# Recognizing the Toxin HigB-2 with a Minibinder

The site considered here on the bacterial toxin HigB-2 posed a problem of mixed chemistry. Its helices, strands and loops carried methionines and aromatic rings alongside charged side chains and polar backbone groups. A partner had to fit this uneven surface and compensate for the water it displaced from each polar group.

Target sequence: MIFIETSVFTREIKDLLPDEEYRMLQTAMMFRPDAGDIIRGGGGLRKIRWTLPGRGKRGALRVIYYWDPPETIYMLLPYKKTDQDDLTPEQLKFLRNMVKEWLI

Starting minibinder, 92 residues: QLPPPDGAVGVIYYRRVRADEDDEPPDPDEELEEEPTWIYYDELDDRPLDFGPGAEAVVFGKARGRYRPVRSRDEEEVKRAAREFAAEVERQ

Predicted structure:
Amino acid sequence: MIFIETSVFTREIKDLLPDEEYRMLQTAMMFRPDAGDIIRGGGGLRKIRWTLPGRGKRGALRVIYYWDPPETIYMLLPYKKTDQDDLTPEQLKFLRNMVKEWLI
Amino acid sequence: QLPPPDGAVGVIYYRRVRADEDDEPPDPDEELEEEPTWIYYDELDDRPLDFGPGAEAVVFGKARGRYRPVRSRDEEEVKRAAREFAAEVERQ
Repeated sequence: MIFIETSVFTREIKDLLPDEEYRMLQTAMMFRPDAGDIIRGGGGLRKIRWTLPGRGKRGALRVIYYWDPPETIYMLLPYKKTDQDDLTPEQLKFLRNMVKEWLI
Repeated sequence: QLPPPDGAVGVIYYRRVRADEDDEPPDPDEELEEEPTWIYYDELDDRPLDFGPGAEAVVFGKARGRYRPVRSRDEEEVKRAAREFAAEVERQ
């Protein structure tokens, strides 16, 4: 399994998860890369939730990603549940276009 | 090539939850989301897993640079597999 991160993702994830917990998220995605739900109108983008062990629901994250079977996951954007529940239409359009350029 | 954390034995289960954790049961039109949840082995003995209907767990551990996932919907099978992996990890 190959994880490819946007530069935004790489920067943001360091502020959101310790390295060990990020490895836990990647492990969960490795076992079930289709676990996240498909975002309506997202052109294949998916959203998966992640709650830190022992942190309760206040520590929940959402991660936007694209699964390109059989071996590649593109890690696009993490955000806190408390900051927003869904992507804005502008964010969705931006991420969708970014993936298109990567997949050509 | 992303192995599980070294020396950890855990259970990941994928349950469906509401998008808003504070709400009552979801409206008929509300979509549920899958949320992976990680529980370390040392937390399993004193509480039941909250699988919910249709949830699936993956038990894993890393032994000798290898891991052996066990997929199950049965809490007792999950606990048994986790104990087996913990014993293998201890022997490394």

Each mutant was built on the running best and compared with it. All structures and binding effects came from computation, and none from measurement.

## 1. Glu21Asp and Glu34Tyr

The binder's Glu21, in a loop, was shortened, and its Glu34, in strand 2, became aromatic. Neither had assignable contacts, because the starting design could not be placed reliably on the target. Predicted affinity for the pair was compromised. The mutant's placement was also uncertain, leaving the loss unexplained, and the start remained the running best.

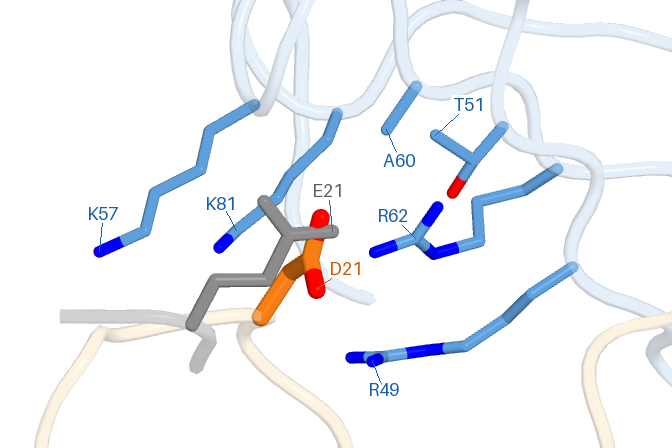
Glu21Asp, with the old side chain gray, the new one orange, and target residues including Arg49, Lys57 and Arg62 blue. Throughout, dashed lines are the polar contacts of just the one model drawn; the text goes by what most predictions agree on, which may be fewer bonds.

## 2. Glu35Leu

Leucine replaced the binder's Glu35, an acid in strand 2 with no established partner. The predicted effect on binding was negative. No dependable binding geometry emerged to suggest why, and glutamate was kept.

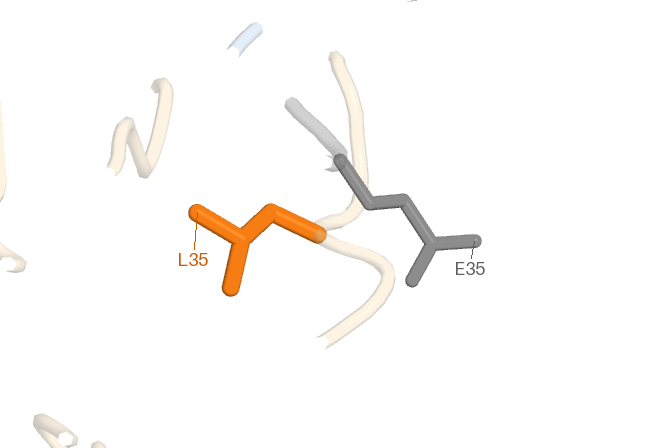
Glu35Leu, with the old binder laid onto the new pose and no target residue near enough to draw.

## 3. Gln1Phe and Arg18Met

Two polar loop residues of the binder, Gln1 and Arg18, both with unknown contacts, became hydrophobic. Binding was modelled for the pair, which hurt it. The complex remained too uncertain to interpret, and both mutations were dropped.

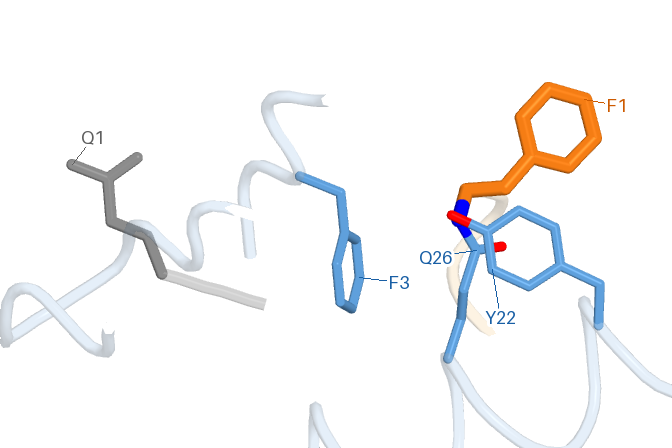
Gln1Phe near target Phe3, Tyr22 and Gln26, with the old binder laid onto the new pose.

## 4. Pro36Ala and Trp38Tyr

In strand 2 of the still unplaced binder, Pro36 became alanine and Trp38 became tyrosine. Predicted affinity was greatly improved, and this mutant became the running best.

A well-defined complex appeared. Binder Ala36 formed backbone hydrogen bonds with target Arg49 and Thr51 and rested against Trp50, while binder Tyr38 met target Met24, Trp50 and Leu52. Proline lacks the amide hydrogen used in strand pairing, so its removal plausibly let the two strands join, although the mutations were not tested separately.

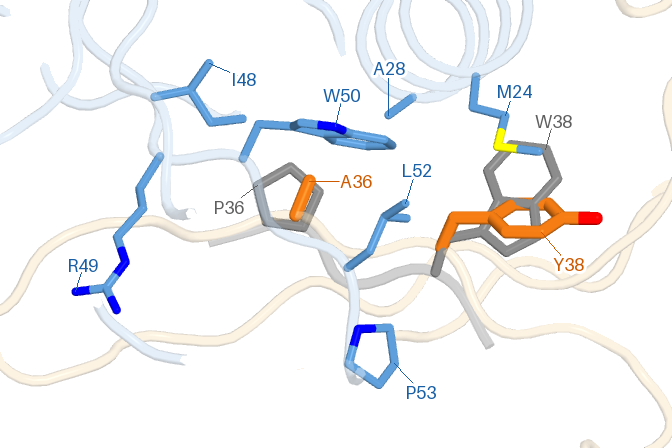
Pro36Ala and Trp38Tyr with target Met24, Arg49, Trp50 and Leu52.

## 5. Arg71Ile

The binder's Arg71, in strand 5, lay against target Phe31 and hydrogen-bonded to its backbone. The computed effect of Arg71Ile on binding was roughly neutral. Isoleucine found no lasting partner. Elsewhere, binder Pro3 reached target Gln26 and binder Thr37 lost its packing against target Thr51. The arginine's contacts seemed dispensable, but the running best was unchanged.

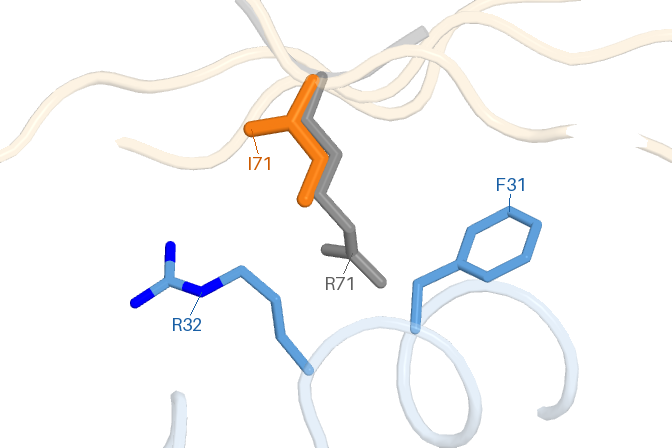
Arg71Ile beside target Phe31 and Arg32.

## 6. Glu21Asp

The binder's loop residue Glu21 now formed salt bridges with target Arg49 and Arg62 and touched Lys57. Binding was modelled for Glu21Asp alone, which neither clearly helped nor hurt. The shorter acid held no persistent contact, suggesting that these bridges were worth little, as is common where water competes for charges. The mutation was not retained.

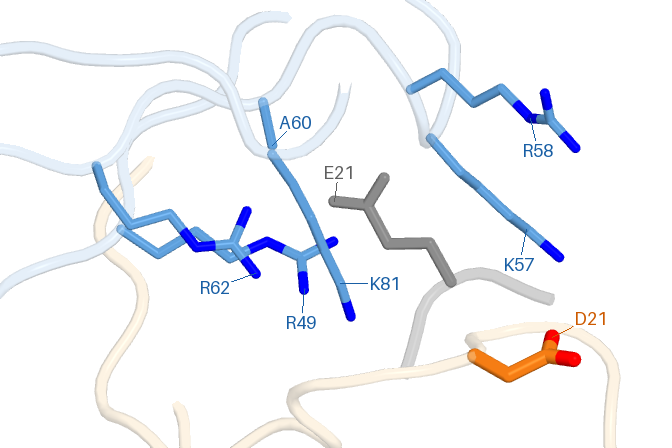
Glu21Asp with target Arg49, Lys57 and Arg62.

## 7. Arg47Tyr

Arg47, in a binder loop, only grazed target Pro53. Predicted affinity for Arg47Tyr was improved, and the mutation was carried forward.

Tyrosine settled against that proline, and the favorable fit of aromatic faces to proline rings probably contributed. More distant gains may also have counted: binder Asp20 formed a salt bridge with target Lys81, binder Glu21 a backbone hydrogen bond to target Lys57, and binder Tyr67 a contact with target Met30.

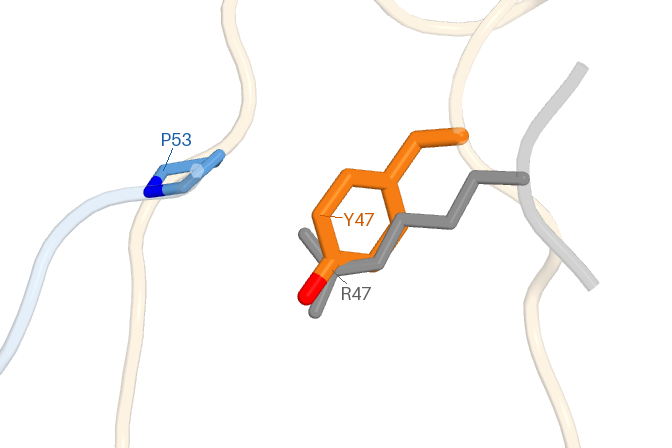
Arg47Tyr beside target Pro53.

## 8. Pro3Leu

Pro3, in the binder's N-terminal loop, touched target Gln26. The predicted effect of Pro3Leu on binding was positive, giving a new running best.

Leucine kept that contact and extended to target Phe3, Arg23 and Met30. Covering more nonpolar surface apparently outweighed two losses, the backbone hydrogen bond to target Lys57 and the contact between binder Phe60 and target Thr27.

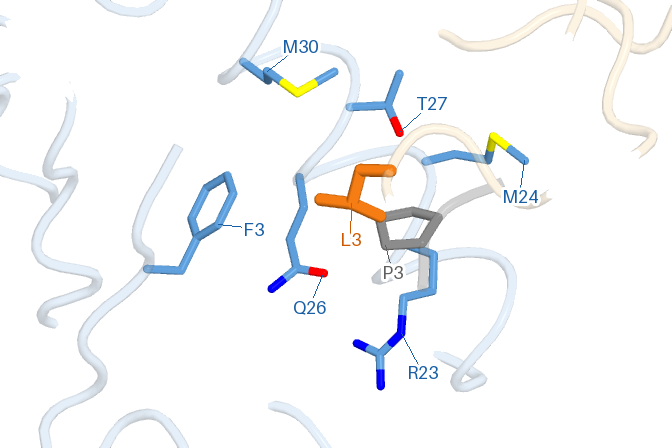
Pro3Leu among target Phe3, Arg23, Gln26 and Met30.

## 9. Tyr38Trp

In the running best, Tyr38 of strand 2 lay against target Met24 and Trp50. Binding was modelled for Tyr38Trp, which hurt it, so tyrosine stayed.

Tryptophan added contacts with target Thr27 and Leu52 and a backbone hydrogen bond with Thr51. However, binder Leu3 lost target Phe3 and Met30, binder Pro5 lost target Met24, and binder Glu34 approached the like-charged target Asp37. In this setting, the larger ring seemed to gain locally at the expense of other parts of the interface.

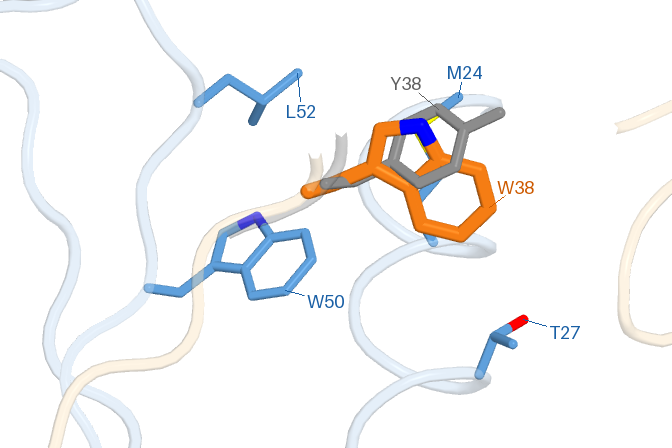
Tyr38Trp with target Met24, Thr27, Trp50 and Leu52.

## 10. Ala36Trp and Tyr38Gln

Binder Ala36, paired with the target strand and touching its Trp50, became tryptophan, while binder Tyr38, against target Met24 and Trp50, became glutamine. Predicted affinity was severely compromised, and the mutant was set aside.

Strand pairing survived, and the new tryptophan reached target Leu25, Ala28, Met29 and Ile48. Glutamine kept the tyrosine's partners and added target Thr51 and Leu52. Yet binder Leu3 lost target Phe3, Gln26 and Met30. Bulk at position 36, loss of the ring at 38, or both may have disturbed the overall fit.

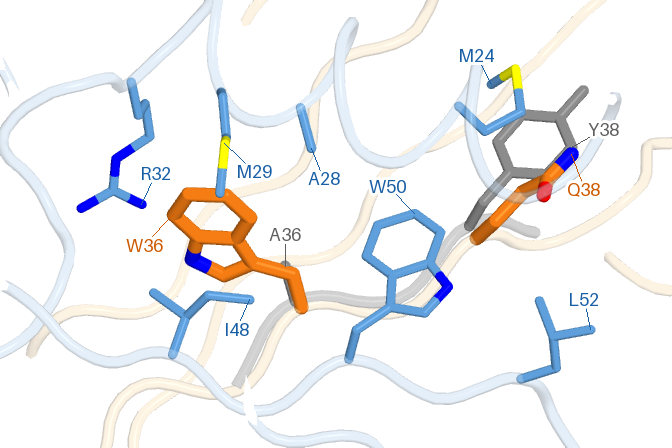
Ala36Trp and Tyr38Gln with target Met24, Ala28, Met29, Ile48 and Trp50.

## 11. Tyr38Trp and Tyr40Pro

Two tyrosines of binder strand 2 were replaced: Tyr38, which contacted target Met24 and Trp50, and Tyr40, which hydrogen-bonded to target Glu20. The computed effect on binding was positive, and both mutations entered the running best.

Binder Trp38 covered target Met24, Trp50 and Leu52 and made a backbone hydrogen bond with Thr51, whereas binder Pro40 merely brushed target Pro53. New packing linked binder Pro4, Thr37 and Glu43 to target Thr27, Leu52 and Pro53, respectively, although binder Ala19 and Thr37 lost hydrogen bonds. Only Tyr40Pro distinguished this mutant from mutant 9, so proline helped when tryptophan was present. It may have shaped the strand's end to accommodate the larger ring without dislodging binder Leu3.

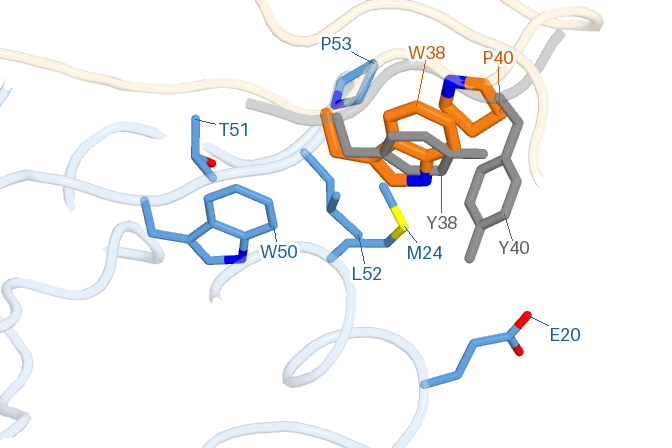
Tyr38Trp and Tyr40Pro with target Glu20, Met24, Trp50, Leu52 and Pro53.

## 12. Glu34Asp

The binder's Glu34, in strand 2, touched target Ala35 and Gly36, sat near the negative charge of target Asp37, and hydrogen-bonded through its backbone to that residue and target Arg49. Binding was modelled for Glu34Asp, which made little difference.

Aspartate kept the same neighbors, the pairing with target Arg49 and the like-charge proximity, which probably explained the similar result despite small rearrangements elsewhere. Glutamate was retained.

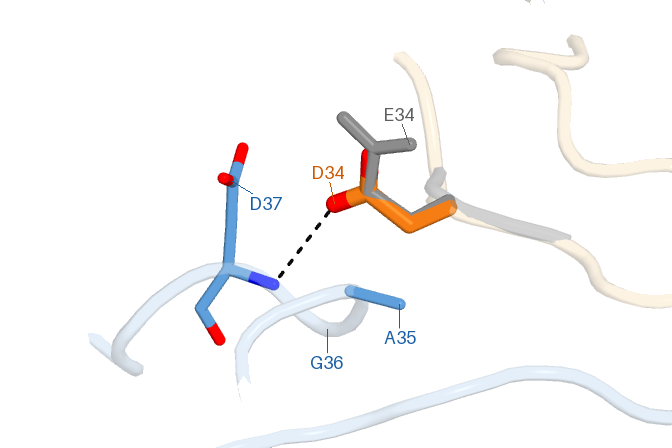
Glu34Asp beside target Ala35, Gly36 and Asp37.

## 13. Leu3Tyr and Leu32Arg

Two binder loop leucines changed: Leu3, seated on target Phe3, Arg23, Gln26 and Met30, and Leu32, at the fringe of target Asp37. Predicted affinity for the pair was compromised, and both leucines stayed. Tyrosine kept the same partners, and arginine scarcely reached the aspartate, so the contacts did not explain the decline.

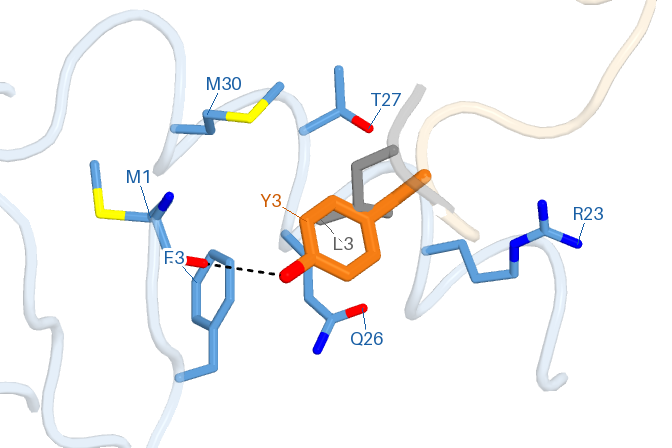
Leu3Tyr among target Phe3, Arg23, Gln26 and Met30.

## 14. Asp20Pro and Phe60Tyr

Proline replaced the binder's loop residue Asp20, by now only glancing target Lys81. Tyrosine replaced its Phe60, which projected from strand 3 onto target Met24 and Phe31. The predicted effect on binding was strongly negative, and neither mutation was kept.

The mutant could no longer be positioned reliably. A hydroxyl buried among nonpolar groups or a loop strained by proline could have been responsible, but there were no dependable contacts to distinguish these possibilities.

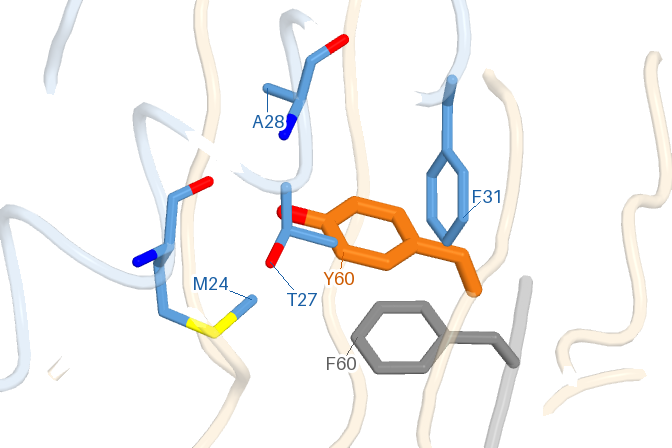
Phe60Tyr near target Met24, Thr27, Ala28 and Phe31, with the mutant laid onto the earlier design's pose.

## 15. Leu3Asn and Ile39Leu

Binder Leu3, against target Phe3, Arg23, Gln26 and Met30, became asparagine, while binder Ile39, in strand 2 beside target Pro53, became leucine. Binding was modelled for the pair, which hurt it badly, and the running best stood.

Binder Leu39 preserved the proline contact, but asparagine only skimmed target Arg23 and Thr27. Lost hydrophobic packing at position 3 was the likelier cause, though it was not isolated.

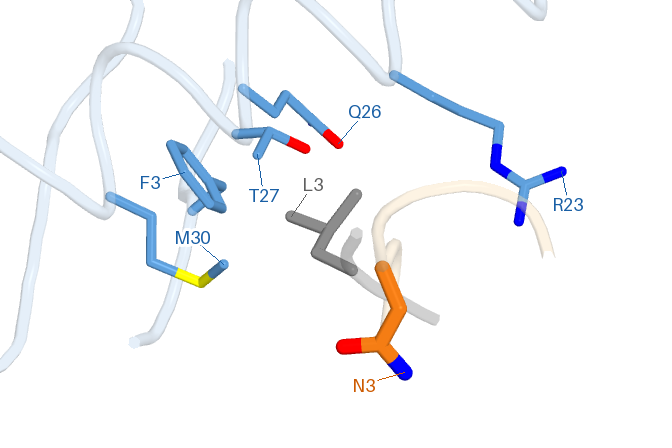
Leu3Asn with target Phe3, Arg23, Gln26, Thr27 and Met30.

## 16. Glu35Lys and Trp38Leu

In binder strand 2, lysine replaced Glu35, which formed a salt bridge with target Arg49 and touched Thr51. Leucine replaced binder Trp38, which covered target Met24, Trp50 and Leu52. Predicted affinity was severely compromised, and the mutant was discarded.

Lysine put a positive charge beside target Arg49. Leucine kept the tryptophan's partners with a smaller surface, while binder Leu3 and Pro5 lost packing. Repulsion and poorer coverage could both have contributed.

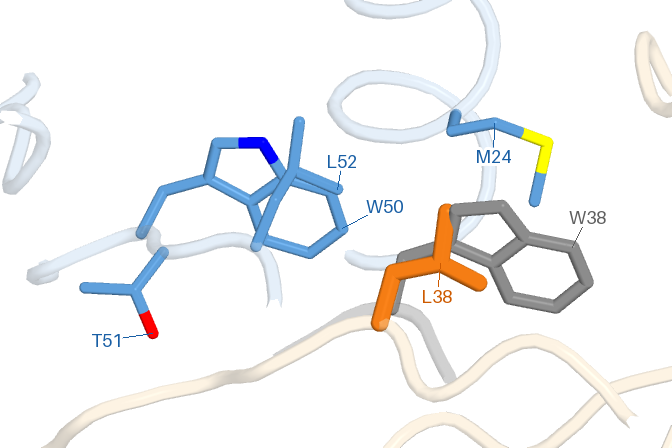
Trp38Leu with target Met24, Trp50, Thr51 and Leu52.

## What the predictions favored

The overall best was mutant 11, predicted to bind far better than the start. It carried Pro3Leu, Pro36Ala, Tyr40Pro and Arg47Tyr, with position 38 back at its starting tryptophan.

Final sequence: QLLPPDGAVGVIYYRRVRADEDDEPPDPDEELEEEATWIPYDELDDYPLDFGPGAEAVVFGKARGRYRPVRSRDEEEVKRAAREFAAEVERQ

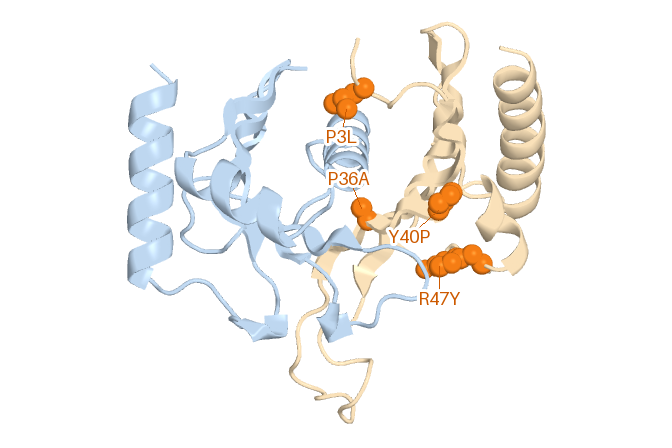
The whole final complex, with the target pale blue, the binder pale orange and side chains differing from the start as orange spheres.

The predictions favored a binder strand paired with the backbone of target Arg49 and Thr51 through positions 34, 36 and 38. Alanine at 36 supplied a small side chain and a free amide hydrogen. An aromatic ring at 38 covered target Met24 and Trp50, with tyrosine preferred alongside binder Tyr40, and tryptophan with binder Pro40 better still.

Around this strand, the favored binder placed Leu3 on target Phe3 and Met30, Tyr47 on target Pro53, Phe60 on target Met24 and Phe31, and the acidic Glu35 beside target Arg49. The polar contacts of binder Glu21 and Arg71 appeared to matter little.

The changes to avoid, all inferred from paired mutations, were proline or bulk at binder position 36, a nonaromatic residue at 38, a small polar residue at 3, a positive charge at 35, and a hydroxyl at 60 together with proline at 20. Extra local contacts did not improve predicted binding when binder Leu3 lost its hydrophobic partners.